# Substitutions in a nanobody against a DUF4258 domain-containing protein

A helix-borne phenylalanine marks this site on the DUF4258 domain-containing protein, alongside a short strand and several acidic side chains.

Target: MLEEIKSAVLNGRINITDHADEELAYDGILDEDLFHSVLYGEIIEEYPDDKPFPSCLVYGIDQKGRHIHSVWAYSDEHKIAIVITGYIPDPNRWIDHRRRIKC

Starting nanobody: QVQLVESGGGLVQAGGSLRLSCAASGFTSSIYAMAWFRRAPGKEREFVAAIFLRSGFTFYTDSVKGRFTISRDHAKNTVSLQMNSLRPEDTAVYYCAALAFDRKTKKSIVYWGQGTRVTVSA

Structure prediction before any mutation:
């Protein structure tokens, strides 16, 4: 899934949800910041049961050195990546920006 | 209105070099990258190289790494593709593109140039 998402970024086939737009604005994450973080990113969680399309959580670092989480779905039929949410991970909820703190 | 005008295409022998240029006008703040794509005869258009406008970071498809260099002149709003060590398989129409993400429509938009033909003879 990550390679398809990277391809969508580089080919300009991206949609964003209202939720993702709000979350990115709240954390001051510009489009270029988000896309950079994904192009150098890695999948840290997968959500295969998400509807209408499977999704994944990508961890990456933007060009400013910020740690960014973004959730992406991919429509294989339309070759479109969809930004579901994006945010700067809370260190109280994540270990090394990658692993959830269960308590 | 975004307009992209390519130049610099032509005929060159294998091992040769060409430099493509793309002049952009009507620039909007929603554009995050400038890129080059190519379409070889009988093939789909494919990504070649991109440069992010704020950071200057560059990305290349594997087959051109080390041979092609994308660059930008901020003062002239011009993007160039230096193509060295050209091979016959690099023969294609090369397109300049502006990659935009419009937060109002929540969708990406690609603005395309007209294309410039590059022919690499054996």
């Amino acid at each position: 899934m990550l390679e398809e998402i990277k391809s969508a970024v580089l080919n300009g086939r991206i949609n964003i949800t209202d939720h993702a737009d709000e979350e990115l604005a709240y954390d001051g994450i510009l489009d270029e910041d988000l896309f950079h973080s994904v192009l150098y990113g890695e999948i840290i969680e997968e959500y295969p049961d998400d509807k209408p399309f499977p999704s994944c959580l990508v961890y990456g670092i933007d060009q400013k050195g910020r740690h960014i989480h973004s959730v992406w779905a991919y429509s294989d039929e339309h070759k479109i990546a969809i930004v579901i949410t994006g945010y700067i991970p809370d260190p109280n909820r994540w270990i090394d920006h990658r692993r959830r703190i269960k308590c | 209105q975004v307009q992209l005008v390519e130049s610099g295409g032509g005929l060159v022998q294998a091992g040769g070099s060409l430099r493509l240029s793309c002049a952009a006008s009507g620039f909007t703040s929603s554009i995050y990258a400038m890129a080059w794509f190519r379409r070889a005869p009988g093939k789909e258009r494919e990504f070649v190289a991109a440069i992010f406008l704020r950071s200057g970071f560059t990305f290349y498809t594997d087959s051109v790494k080390g041979r092609f260099t994308i660059s930008r002149d901020h003062a002239k709003n011009t993007v160039s593709l230096q193509m060295n060590s050209l091979r016959p398989e690099d023969t294609a129409v090369y397109y300049c593109a502006a990659l935009a993400f419009d937060r109002k429509t929540k969708k990406s938009i690609v603005y395309w140039g007209q294309g410039t033909r590059v022919t690499v003879s054996a």

All structures and outcomes here are model predictions, untested by experiment. Numbering is sequential along each chain, with no antibody scheme. Each design alters the reference, the best nanobody so far.

1. Q: What does F57W/T58S in CDR2 do?
A: The predicted effect is negative. Phe57 rests against target His36 and Gln63, while Thr58 only grazes target Tyr40. The variant cannot be placed reliably, and neither substitution can be blamed alone.

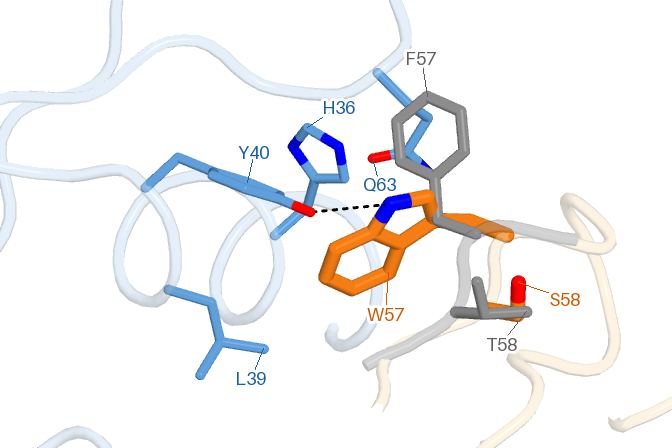
F57W/T58S, with old side chains gray, new ones orange, and target His36, Tyr40 and Gln63 blue. Throughout, dashed lines are the polar contacts of just the one model drawn; the text counts only contacts that most of the models share.

2. Q: How does R103K in CDR3 fare?
A: It is expected to hurt. Arg103 forms salt bridges with target Asp21 and Asp31 and hydrogen-bonds to the Asp21 backbone. Lysine keeps the charge but may lack arginine's reach and hydrogen-bonding geometry; its placement is uncertain.

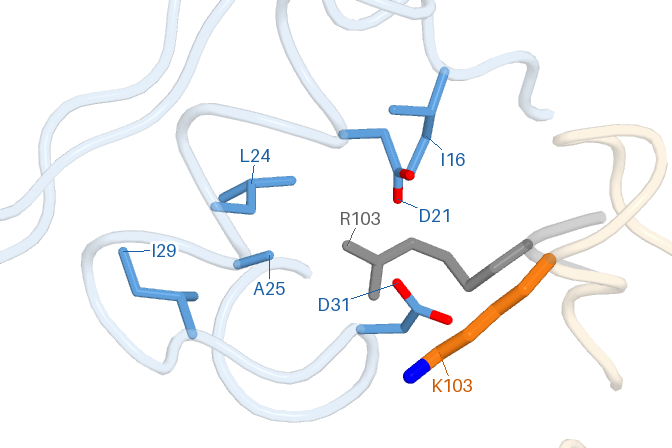
R103K beside target Asp21 and Asp31.

3. Q: What follows from L53K in CDR2?
A: The predicted effect is positive, and Lys53 joins the reference. Both side chains merely brush target Glu32, so contacts do not explain the gain. A positive charge may suit the acidic surroundings.

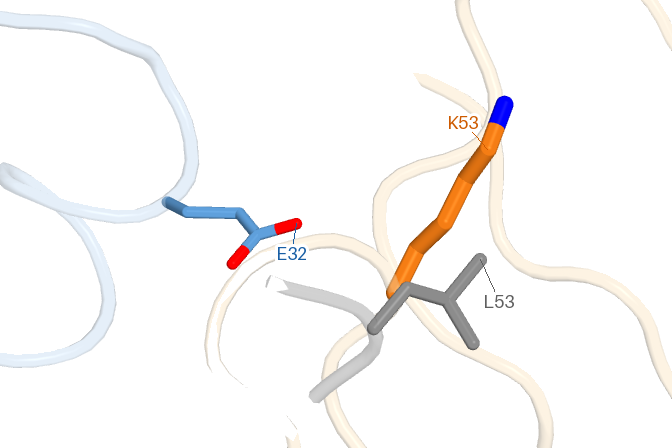
L53K beside target Glu32.

4. Q: What about R54L/S108L, in CDR2 and CDR3?
A: The design is far inferior by the score, with no dependable pose. Arg54 contacts target Glu32, and Ser108 hydrogen-bonds to the backbone of target Gly12, Arg13 and Ile14. Leucine cannot replace a hydroxyl's bonds, though either substitution could be responsible.

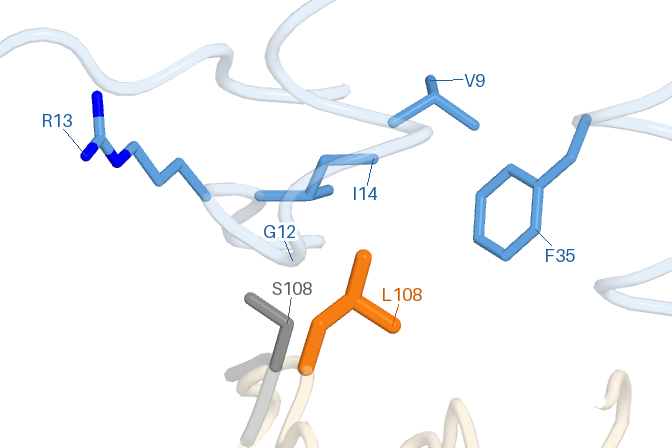
S108L beside target Gly12, Arg13 and Ile14.

5. Q: And S108N alone?
A: It is predicted to bind much more weakly, and its contacts are unresolved. Asparagine is polar but larger than serine. Together with the leucine design, this suggests little room against the target backbone.

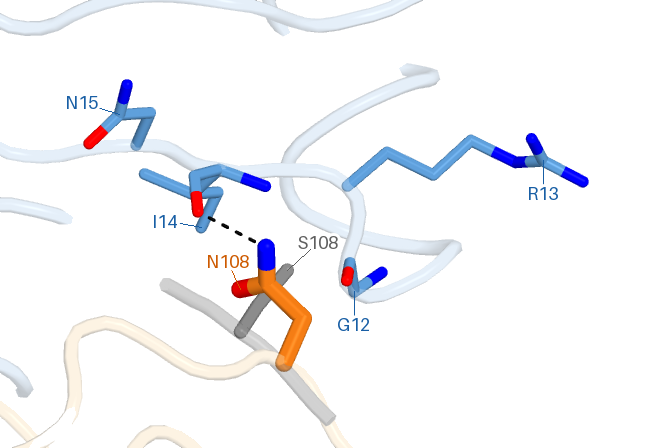
S108N with target Gly12 through Asn15.

6. Q: How does Y32D in CDR1 compare?
A: The predicted effect is strongly negative. Tyr32 hydrogen-bonds to the backbone of target Val9 and leans on Phe35, the site's phenylalanine. Aspartate yields no trustworthy complex; it is probably too short for either role, and nearby target acids may repel it.

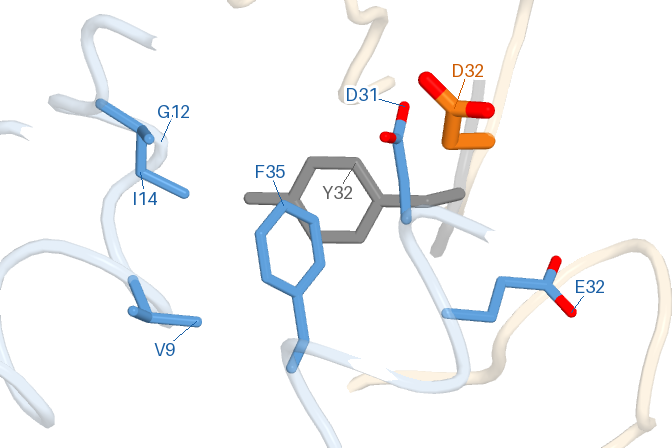
Y32D near target Val9, Asp31, Glu32 and Phe35.

7. Q: What happens with R103G in CDR3?
A: It is expected to hurt greatly, and the pose is uncertain. Glycine removes the side chain bridging to target Asp21 and Asp31. It may also loosen the loop, which would fit a larger penalty than lysine's.

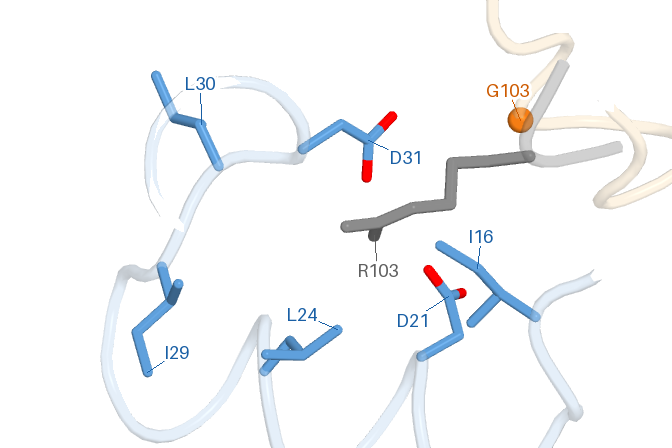
R103G near target Asp21 and Asp31.

8. Q: What does F101I in CDR3 do?
A: It is predicted to bind much more tightly and becomes the reference. Ile101 keeps the ring's contacts with target Ile14, Ile16, Asp31 and Phe35, giving up Asn15, which binder Lys107 now meets. Binder Ser108 also settles against target Arg13. The smaller, branched side chain may seat the loop better. The gain comes even though Arg103 loses both salt bridges and Lys106 leaves target Asp18.

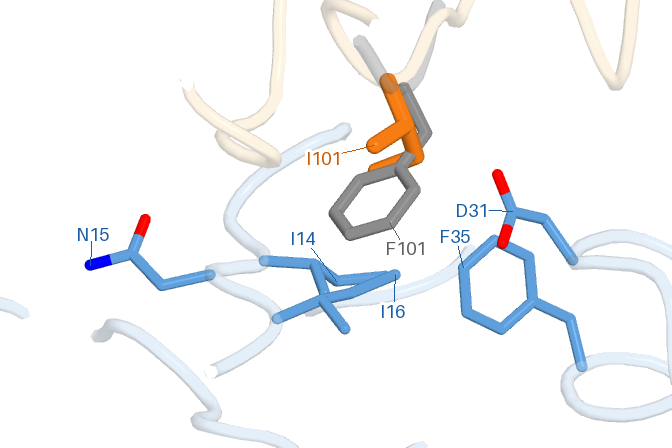
F101I among target Ile14, Ile16, Asp31 and Phe35.

9. Q: How does I101Y/K106E in CDR3 fare?
A: By the score it is far inferior, with no reliable placement. Tyrosine returns a ring to the patch around target Ile14 and Phe35. Lys106 pairs backbones with target Ile16 and forms a salt bridge with Asp21, which glutamate would probably repel. The two effects cannot be separated.

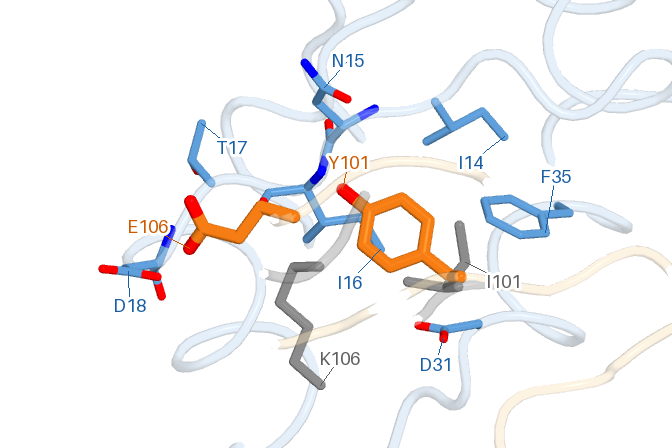
I101Y/K106E laid onto the earlier design's pose, near target Ile14, Ile16, Asp18 and Phe35.

10. Q: What about Y32R/I101Y, in CDR1 and CDR3?
A: This pair is expected to hurt badly, and its contacts are unknown. Tyr32 and Ile101 both touch target Phe35. Disturbed packing there would fit the other variants at these positions, though neither substitution is isolated.

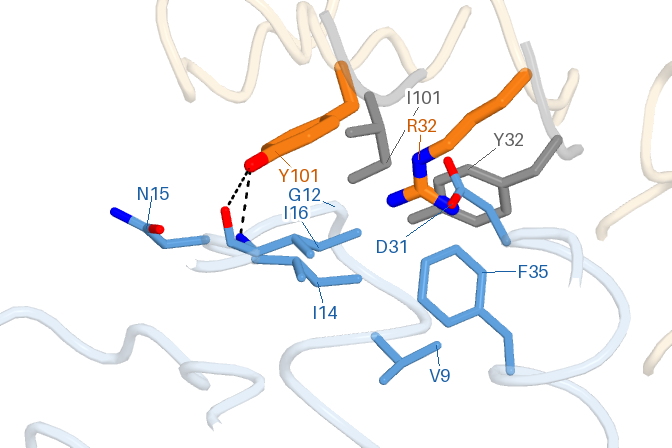
Y32R/I101Y around target Val9, Ile14 and Phe35.

11. Q: What follows from F52L in CDR2?
A: Much weaker binding is predicted. Phe52 lies across target Glu32, Phe35, His36 and Leu39, whereas leucine holds no lasting contact. The nanobody shifts, losing interactions that include the salt bridge from Lys106 to target Asp21. Hydrophobicity alone seems insufficient; this helix may need a broad ring.

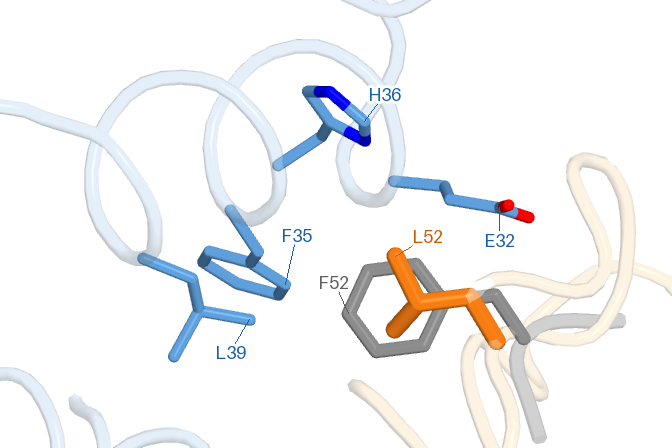
F52L facing target Glu32, Phe35, His36 and Leu39.

12. Q: How does F52S/F59R in CDR2 compare?
A: The predicted effect is strongly negative, and no clear pose emerges. Besides Phe52, the design gives up Phe59, which covers target Leu10 and Tyr40. Polar replacements probably suit this largely hydrophobic surface poorly.

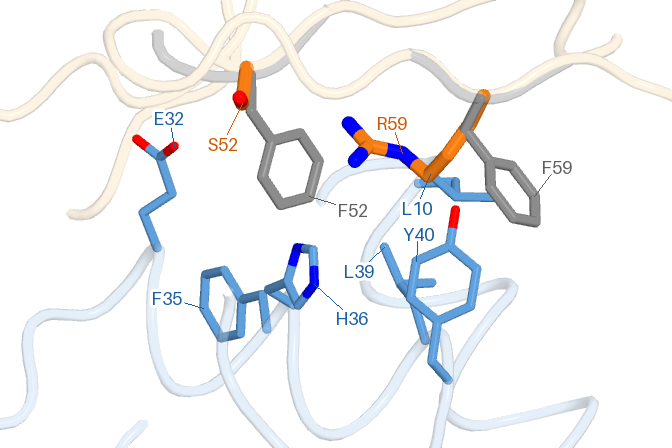
F52S/F59R laid onto the earlier design's pose, near target Leu10, Phe35, Leu39 and Tyr40.

13. Q: What happens with S55N/F59I in CDR2?
A: It is far inferior by the score. Ser55 hydrogen-bonds to target Glu32 and touches Gln63. Isoleucine may cover target Leu10 and Tyr40 less well than Phe59, but two substitutions and an unsettled pose leave the cause open.

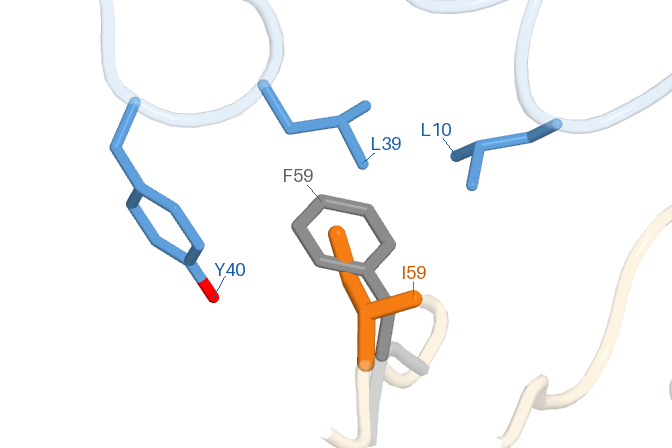
F59I beside target Leu10, Leu39 and Tyr40.

14. Q: What does K53W in CDR2 do?
A: The predicted effect is about neutral, so the reference keeps Lys53. Either residue only skims target Glu32, though binder Phe57 gains contact with target Gln63. Since uncharged tryptophan matches lysine, charge alone is unlikely to explain lysine's advantage over leucine.

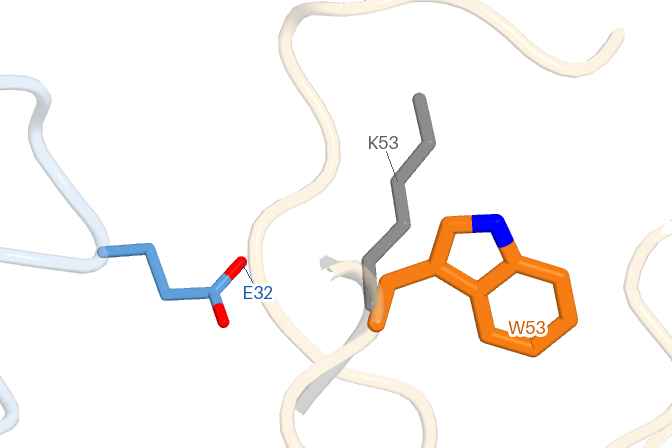
K53W beside target Glu32.

15. Q: How does S55L in CDR2 fare?
A: It is roughly level by the score, and Ser55 stays. Leucine loses the side-chain hydrogen bond to target Glu32 but keeps the backbone one and nestles against Glu32 and Gln63. Packing gains and losses elsewhere may balance out.

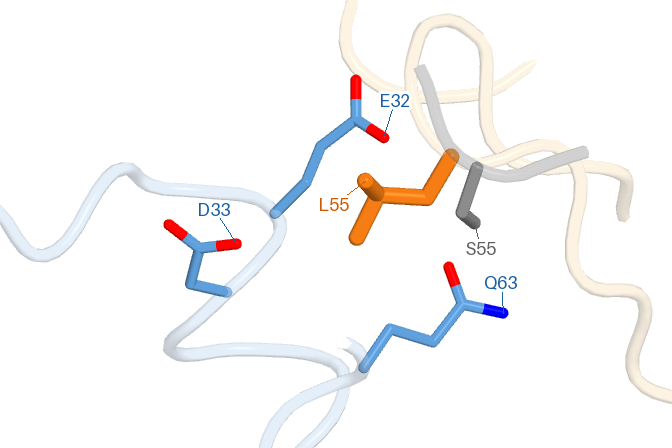
S55L near target Glu32, Asp33 and Gln63.

16. Q: What about S30R/F57A, in CDR1 and CDR2?
A: The pair is expected to help and enters the reference. Ser30 has no stable partner, whereas Arg30 forms salt bridges with target Asp21 and Asp31; binder Lys106 loses its own to Asp21. Phe57 lies against target His36 and Tyr40, while alanine scarcely reaches His36 and Gln63. The new charge pairing may outweigh the lost packing, but neither substitution is tested alone.

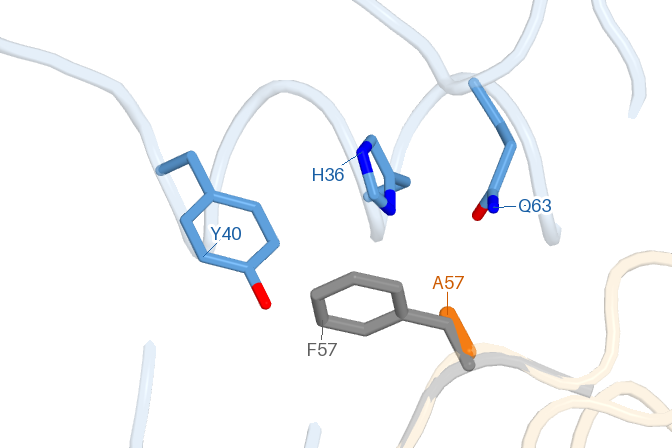
F57A near target His36, Tyr40 and Gln63.

The best design overall carries S30R/L53K/F57A/F101I. It is far superior to the start by the score, and its interface is predicted with confidence.

Final nanobody: QVQLVESGGGLVQAGGSLRLSCAASGFTSRIYAMAWFRRAPGKEREFVAAIFKRSGATFYTDSVKGRFTISRDHAKNTVSLQMNSLRPEDTAVYYCAALAIDRKTKKSIVYWGQGTRVTVSA

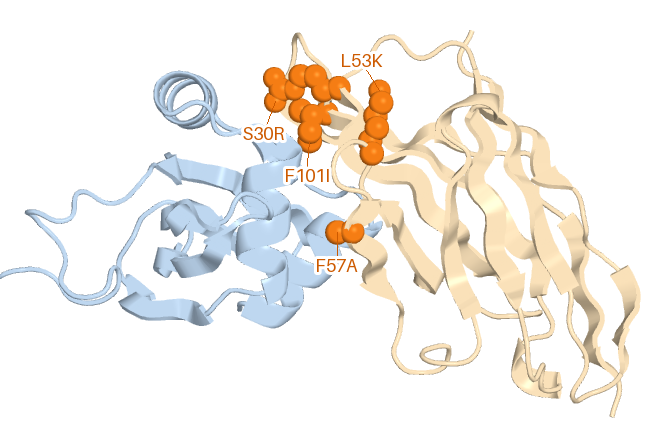
The final complex, with the target pale blue, the binder pale orange and side chains differing from the start as orange spheres.

Against the target's helices, the predictions favor aromatic binder residues: Tyr32 and Phe52 around target Phe35 and, on evidence from paired substitutions only, Phe59 over target Leu10, Leu39 and Tyr40. Along the target's strand they favor a compact, hydrophobic Ile101 and a small Ser108, with Ser108 and Lys106 supplying backbone hydrogen bonds. Target Asp21 and Asp31 appear to welcome arginine, supplied first from binder position 103 and finally from 30.

Binder positions 53 and 55 allow some variety, and 57 can be small, at least alongside Arg30. The predictions argue against removing the rings at 32 and 52, enlarging 108, restoring a ring at 101, or replacing Arg103 while it bridges the target's acids. Acidic side chains facing that patch are probably also best avoided.